# Recognizing the strands and loops of a Peptidase S24-like protein

An exposed β-strand poses a mixed chemical problem: its backbone offers hydrogen bonds, while the side chains around it may need nonpolar cover. This site on the Peptidase S24-like protein from Paraburkholderia added a further complication, with acidic and basic groups beside the hydrophobic ones. The binder was a nanobody, numbered here sequentially along its chain.

Target sequence: MSIQSRYAVAVHSDDMSPRMFKGESVIFDKDEVPRANADVVIALSAGGYLIRKLVSMNEESLQVYTYTPDTTAIMPRNAVAGVYPIVQRCFCSLAELLDQLGLPEVRNG

Starting nanobody: QVQLQESGGGLVQAGGSLRLSCAASGNINAFDYAGWYRQAPGKEREFVAAISRGGFPIYADSVKGRFTISRDNAKNTVYLQMNSLKPEDTAVYYCASAFGEYWGQGTQVTVSS

Backbone model:
């Protein structure tokens, strides 16, 4: 627990389709720094998360990309609590992934 | 499947005010964060403001103190009150959910000197 750096979340939107589809899951690593053009989980300052392709980032903002729609958008740094690289994609639901790991299925958002 | 409909754009004199609205319909989970971007001719689309479902606002530095974002969760509507308008605020304003998951069609704001 205190050494855990990897977490699983659901893909809850098709905005990254066809690269990732709503209902799949991903694993991200809070201890790794994403590289340009990496798939990332973005933790939001007021709660929740997004899944995006990270085009670039600097001290003021992130430039992020979705496939659907096929476009970029700027996120100011104060909207972002963290940016974590996706290290594994599980072409399965979060419930199925947690079951494979032997964890309880319930996490309501 | 979220649809975003902007309204409230128009022509206004410098120093004036406008209020933009963005109504959302469909699957509203994407409306946990909603906000505004703008694009002036020949420029890239830029972030203006966003607000979380809980009411936490985020502003671009260029509009801080002049613009106020708010939301009415019962109506699934986000508002942008724009005061002290300047000619450089002239742009098409786009409503966006989740920092770019869904986009509206845009509403024109023109500020004349």
């Amino acid at each position: 627990m205190s050494i855990q750096s990897r977490y699983a979340v659901a893909v809850h939107s098709d905005d990254m389709s066809p690269r990732m589809f709503k209902g799949e899951s991903v694993i991200f690593d809070k201890d790794e720094v994403p590289r340009a053009n990496a798939d990332v989980v973005i933790a939001l300052s007021a709660g929740g998360y997004l899944i995006r392709k990270l085009v670039s980032m600097n001290e003021e903002s992130l430039q992020v990309y979705t496939y659907t729609p096929d476009t970029t958008a700027i996120m100011p740094r104060n909207a972002v609590a963290g940016v974590y690289p996706i290290v594994q994609r599980c072409f399965c639901s979060l419930a199925e992934l947690l079951d494979q790991l032997g964890l309880p299925e319930v996490r309501n958002g | 499947q979220v649809q975003l409909q902007e309204s409230g754009g128009g022509l206004v004199q410098a120093g004036g005010s406008l209020r933009l609205s963005c109504a959302a319909s469909g699957n509203i989970n994407a409306f946990d964060y909603a906000g505004w971007y703008r694009q002036a001719p020949g420029k890239e689309r830029e972030f203006v403001a966003a607000i979380s479902r809980g009411g936490f606002p985020i502003y671009a530095d260029s509009v801080k103190g002049r613009f106020t974002i708010s939301r009415d969760n019962a109506k699934n509507t986000v508002y942008l009150q724009m005061n002290s308008l300047k000619p450089e605020d002239t742009a098409v304003y786009y409503c966006a959910s989740a920092f770019g998951e869904y986009w509206g069609q845009g509403t024109q704001v023109t500020v004349s000197s």

All structures were computed rather than measured, so every effect on binding is a prediction.

At the outset, the nanobody's framework residues Tyr37 and Arg45 hydrogen-bonded to the target strand running from Thr71 to Ile74, while its CDR loops reached the surrounding surface. Each variant carried one replacement and was compared with the parent, the best design up to that point.

## The loops facing the target's Ala46 and Arg52

The first variant had threonine in place of Ser52, a CDR2 residue that only grazed the target's Ala46. This mutant was predicted to bind far less avidly than the parent. No reliable complex emerged, and so faint a contact did not explain the loss.

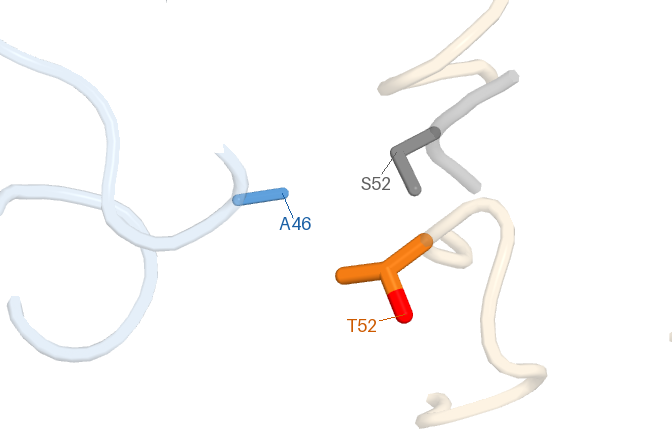
Threonine in place of Ser52 near the target's Ala46, with the old side chain gray, the new one orange and target residues blue. Here and below, any dashes link polar atoms that lie close in one sampled model; the description keeps to bonds found in a majority of the models.

Phenylalanine in place of Tyr33 altered a CDR1 residue that lay against the target's Leu44 and Ala46 and hydrogen-bonded to the backbone of Ala46 and Gly47. If this replacement were made, binding would probably be severely compromised. The model gave no dependable pose, suggesting that the ring alone could not substitute for tyrosine in this parent.

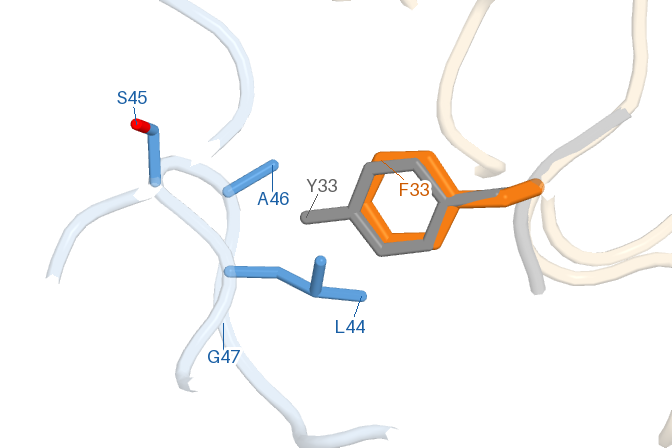
Phenylalanine in place of Tyr33, with target residues Leu44, Ser45, Ala46 and Gly47.

Glycine in place of Ala98 removed the methyl group from a CDR3 residue whose backbone hydrogen-bonded to the target's Arg52. The predicted consequence was greatly weakened binding. The binder's placement became uncertain, perhaps because glycine loosened the backbone that presented this bond.

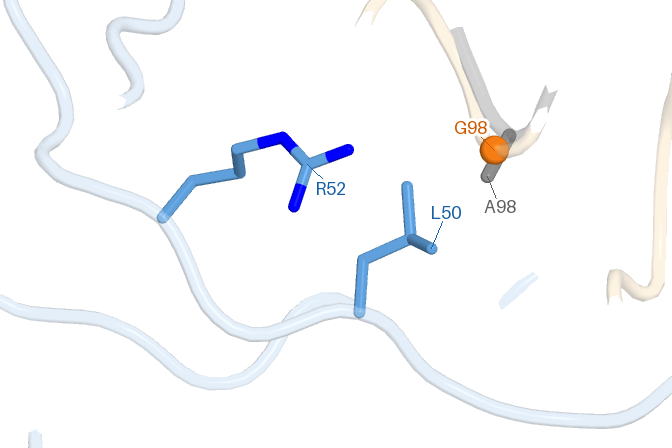
Glycine in place of Ala98, laid onto the parent's pose, with the target's Leu50 and Arg52.

Serine in place of Phe56 took from CDR2 a ring that rested on the target's Ala46. The mutant was expected to bind more avidly, and it became the parent. Ser56 made no steady contact, and Tyr33 lost its hydrogen bonds to the target backbone. However, the binder's Tyr37 and Phe47 now packed against the target's Ile74, and Ile58 reached the target's Asn78. Removing the ring may have let the nanobody settle more favorably along the strand.

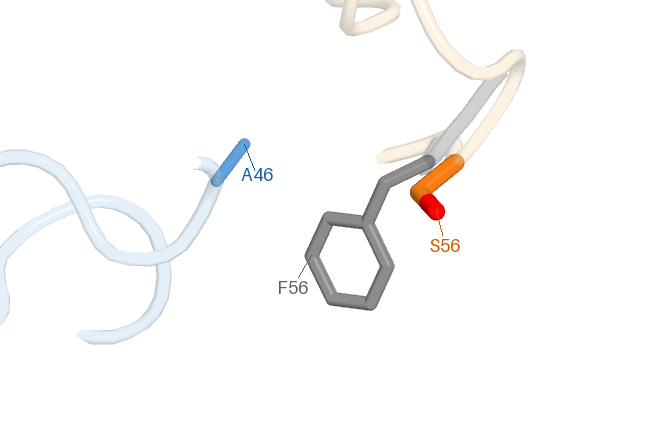
Serine in place of Phe56, with the target's Ala46.

## The hydrophobic patch and its borders

Isoleucine in place of Phe99 changed the CDR3 side chain that covered the target's Leu50, Met75 and Ala79. Were this replacement made, binding would probably suffer badly. No credible pose was found; a shorter, branched chain presumably could not match the ring's fit across this patch.

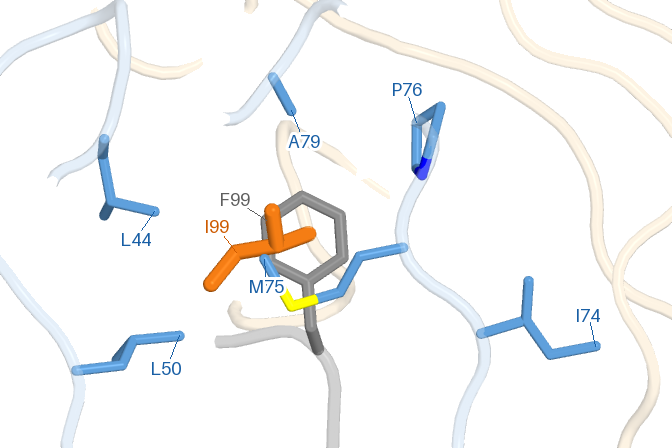
Isoleucine in place of Phe99, with target residues including Leu50, Met75 and Ala79.

Glycine in place of Ala30 affected a CDR1 position with no steady target contact. The computed consequence was essentially preserved binding, and the parent was retained. Gly30 likewise stayed clear of the target, which probably explained the indifference.

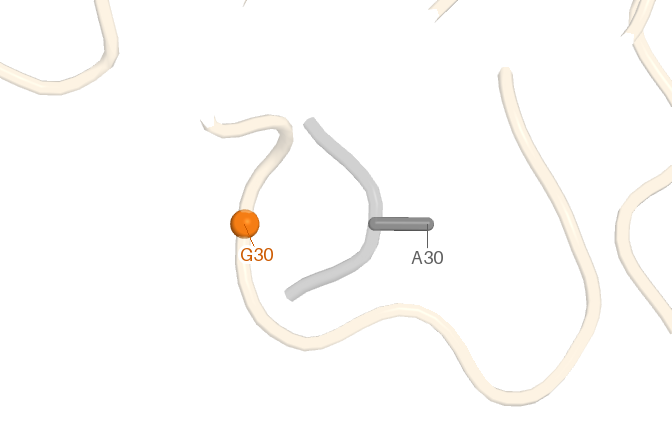
Glycine in place of Ala30, with the old binder laid onto the new pose and no target residue close enough to draw.

Tyrosine in place of Ala98 added a large ring where the binder's backbone met the target's Arg52. This mutant was predicted to bind much less avidly. Tyr98 kept the backbone bond and touched the target's Leu50, and Tyr33 recovered its hydrogen bonds, but Tyr37 and Phe47 lost their packing on the target's Ile74. The added bulk seemed to undo the seating gained with Ser56, at a cost the new contacts could not repay.

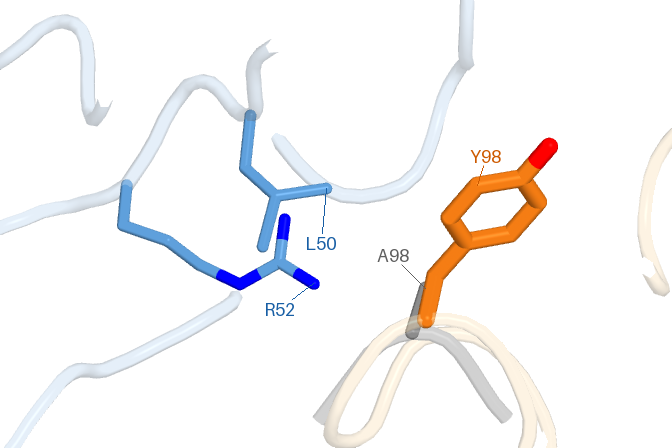
Tyrosine in place of Ala98, with the target's Leu50 and Arg52.

Leucine in place of Glu101 removed a CDR3 carboxylate that hydrogen-bonded to the target's Ser13 but pressed against the like-charged Asp15. With this replacement, binding would probably be heavily impaired. No trustworthy complex formed in the model. Leucine eliminated the repulsion, but it likely left the neighboring polar groups without a partner.

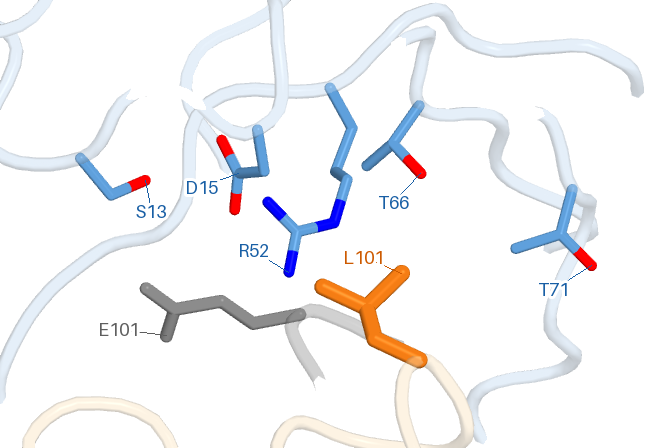
Leucine in place of Glu101, with target residues including Ser13, Asp15 and Arg52.

Valine in place of Ile58 shortened a CDR2 side chain lying on the target's Pro76, Asn78 and Ala79. The expected consequence was sharply weakened binding. The pose was no longer well defined, suggesting that isoleucine's extra carbon was needed to reach this surface.

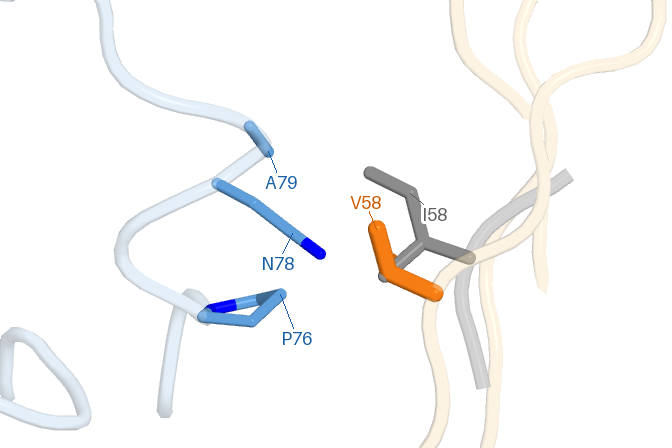
Valine in place of Ile58, with the target's Pro76, Asn78 and Ala79.

Leucine in place of Phe99 put another aliphatic residue where the ring had met the target's Leu50, Met75 and Ala79. The mutant was predicted to bind far more weakly than the parent. As with isoleucine, no convincing pose remained, so hydrophobicity alone appeared insufficient.

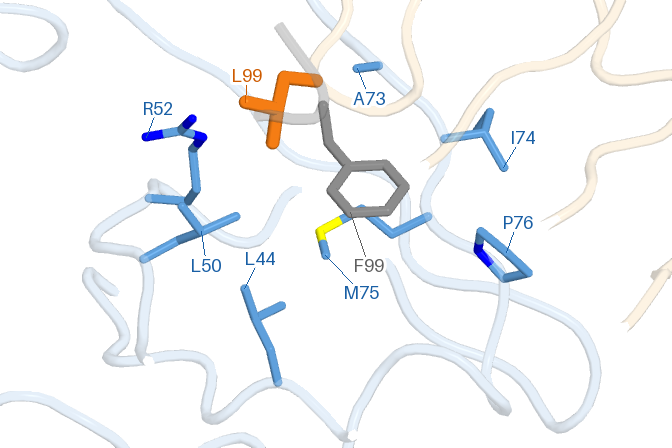
Leucine in place of Phe99, with target residues including Leu50, Met75 and Pro76.

## The CDR3 backbone and the aromatic contacts

Alanine in place of Gly100 added a methyl group where CDR3 brushed the target's Arg52, Thr66 and Pro69. If it were introduced, binding would probably be greatly compromised. The model could not place the binder with confidence. There may have been no room for a side chain, or the loop may have needed backbone angles that favor glycine.

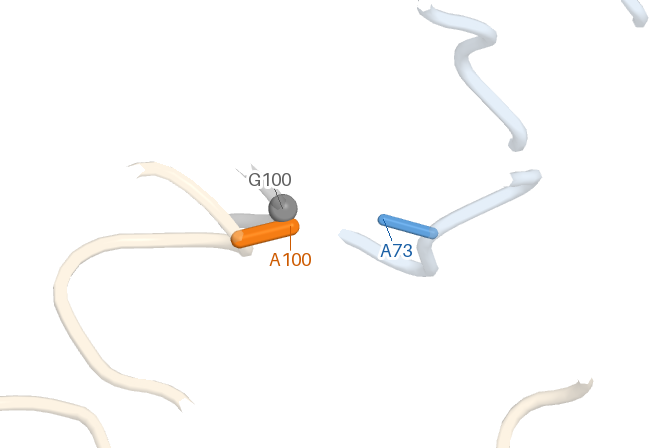
Alanine in place of Gly100, with the target's Ala73.

Valine in place of Tyr33 removed a ring that, in this parent, packed on the target's Leu44 and Ala46 without steady hydrogen bonds. The predicted consequence was a large loss of binding. No reliable pose was obtained, plausibly because valine was too short to cover those residues.

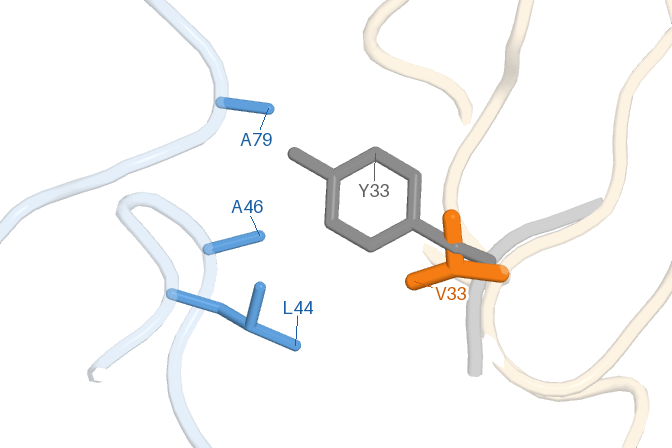
Valine in place of Tyr33, laid onto the parent's pose, with the target's Leu44, Ala46 and Ala79.

Isoleucine in place of Tyr33 offered a slightly longer branched chain at the same contact with Leu44 and Ala46. This mutant was also expected to bind much less avidly, and its placement was again uncertain. Since phenylalanine had failed in the earlier parent, the position seemed to favor tyrosine's full length and polar tip, although the contacts did not settle why.

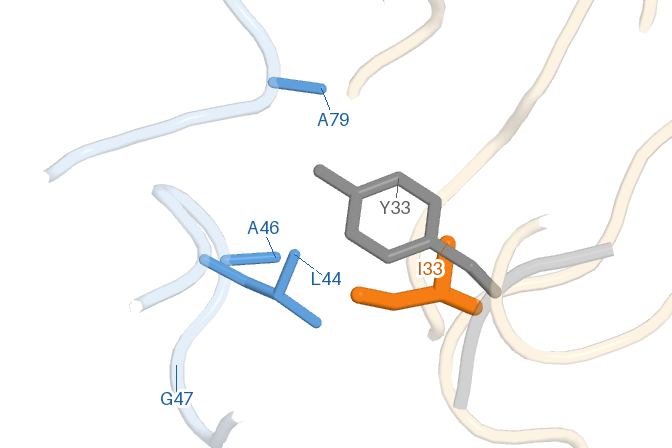
Isoleucine in place of Tyr33, with the target's Leu44, Ala46, Gly47 and Ala79.

Serine in place of Gly100 brought a small polar group to the glancing contact with the target's Arg52, Thr66 and Pro69. Were it made, binding would probably fall steeply. No dependable complex emerged, which suggested that the difficulty lay in having a side chain at all.

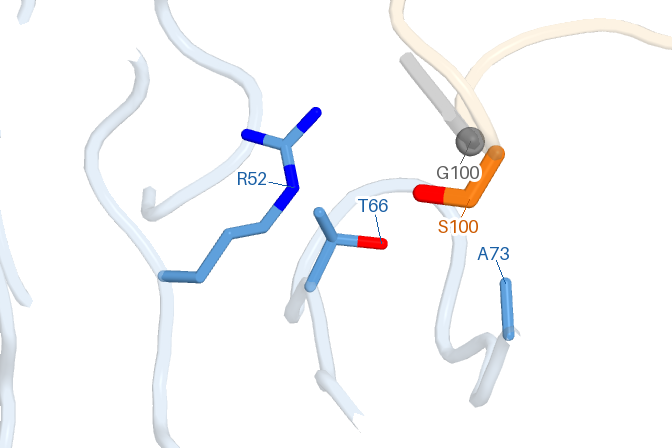
Serine in place of Gly100, with the target's Arg52, Thr66 and Ala73.

Tyrosine in place of Phe99 added a hydroxyl to the ring over the target's Leu50, Met75 and Ala79. The modelled consequence was severely weakened binding. The pose became indeterminate; the hydroxyl may have crowded the patch or been buried without a partner.

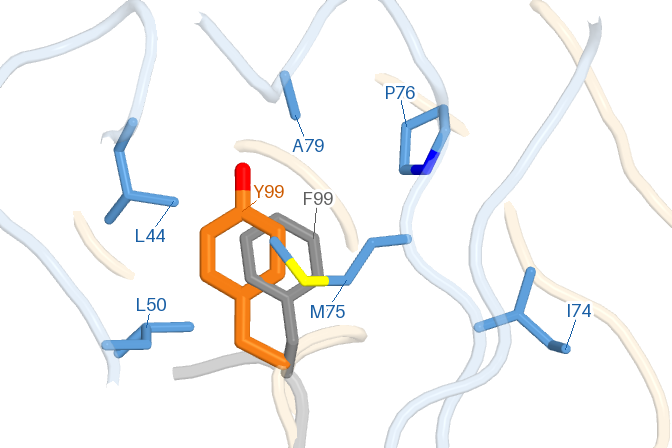
Tyrosine in place of Phe99, with target residues including Leu50, Met75 and Ala79.

## The charged edge at the target's Asp15 and Arg52

Serine in place of Glu101 shortened and neutralized the residue that bonded to the target's Ser13 and crowded Asp15. The mutant was predicted to bind more avidly, and it became the parent. Ser101 gave up Ser13 but hydrogen-bonded to both Asp15 and Arg52, while the binder's Phe99 gained contact with the target's Pro76. A hydroxyl can both donate and accept hydrogen bonds, so serine probably relieved the repulsion while satisfying groups that leucine could not.

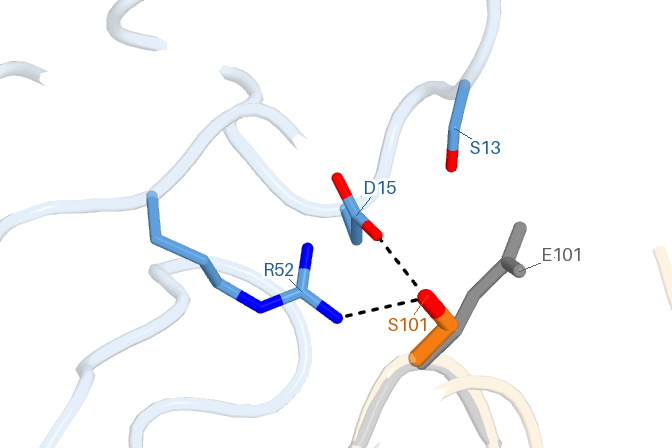
Serine in place of Glu101, with the target's Ser13, Asp15 and Arg52.

Lysine in place of Gly100 set a long cationic chain where the loop skimmed the target's Arg52, Thr66 and Pro69. With this replacement, binding would probably be badly compromised. No credible pose was found, as with alanine and serine, again pointing to a constraint of space or backbone shape.

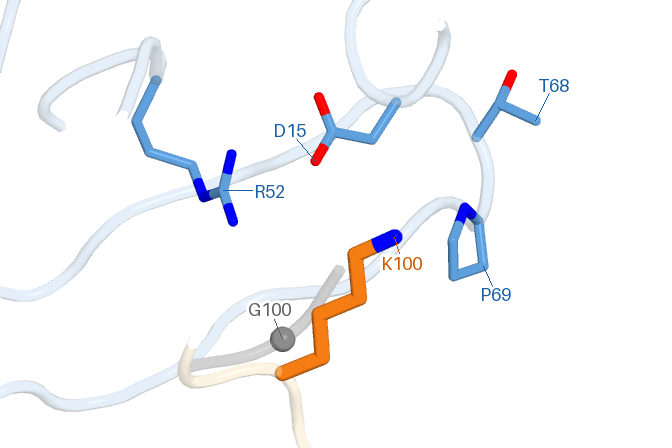
Lysine in place of Gly100, with the target's Asp15, Arg52, Thr68 and Pro69.

Aspartate in place of Ala98 put a carboxylate on the residue whose backbone bonded to the target's Arg52. The predicted consequence was strengthened binding, and this variant became the parent. Asp98 kept that bond and packed on the target's Leu50. Tyrosine had done the same, but the compact aspartate apparently did so without disturbing other contacts. Attraction to Arg52 may have helped, although no salt bridge was seen.

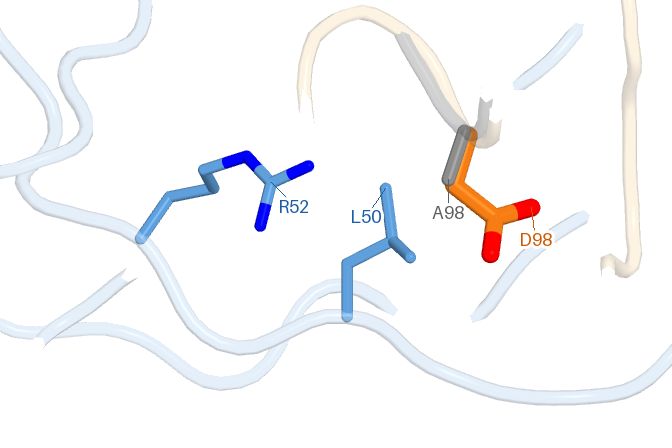
Aspartate in place of Ala98, with the target's Leu50 and Arg52.

Lysine in place of Ser101 exchanged the hydroxyl that linked the target's Asp15 and Arg52 for a long, positive side chain. This mutant was expected to bind far less avidly. Lys101 still touched Asp15 and hydrogen-bonded to Ser13, but both of serine's bonds were lost, as was the contact of Phe99 with the target's Pro76. Like glutamate, it seemed to reach past the better partners, and Arg52 may also have repelled it.

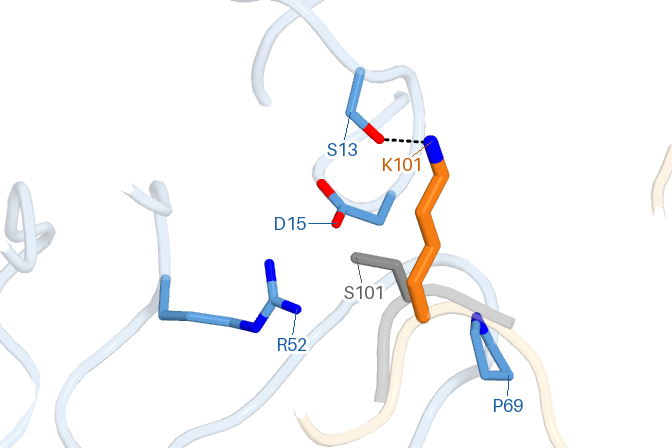
Lysine in place of Ser101, with the target's Ser13, Asp15, Arg52 and Pro69.

## What the site asked of a binder

The best design carried serine in place of Phe56, serine in place of Glu101 and aspartate in place of Ala98. Its modelled interface was confident, and it was predicted to bind far better than the starting nanobody.

Final nanobody: QVQLQESGGGLVQAGGSLRLSCAASGNINAFDYAGWYRQAPGKEREFVAAISRGGSPIYADSVKGRFTISRDNAKNTVYLQMNSLKPEDTAVYYCASDFGSYWGQGTQVTVSS

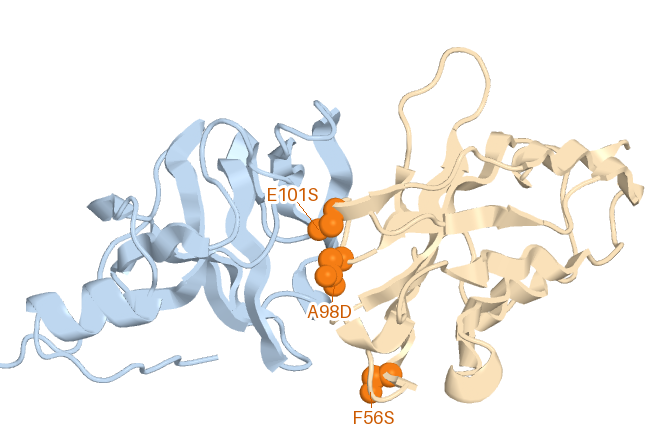
The whole final complex, with the target pale blue, the binder pale orange and the side chains that differ from the start as orange spheres.

The predictions favored closely fitted side chains on the target's nonpolar surfaces: Tyr33 against Leu44 and Ala46, Ile58 against Pro76, Asn78 and Ala79, and Phe99 over Met75, Pro76 and Ala79. The binder's Tyr37, Arg45, Phe47 and Trp103 held the target's stretch from Pro69 to Pro76 through hydrogen bonds and packing, though none was varied.

At the charged edge, the predictions favored short polar residues on the binder: aspartate at 98, with its backbone bonded to the target's Arg52, and serine at 101, linking Arg52 and Asp15. They also preferred serine to phenylalanine at binder position 56 and to threonine at 52. They argued against any of the tested side chains at Gly100, glycine or a bulky ring at 98, long charged or hydrophobic residues at 101, and even conservative replacements of Tyr33, Ile58 or Phe99.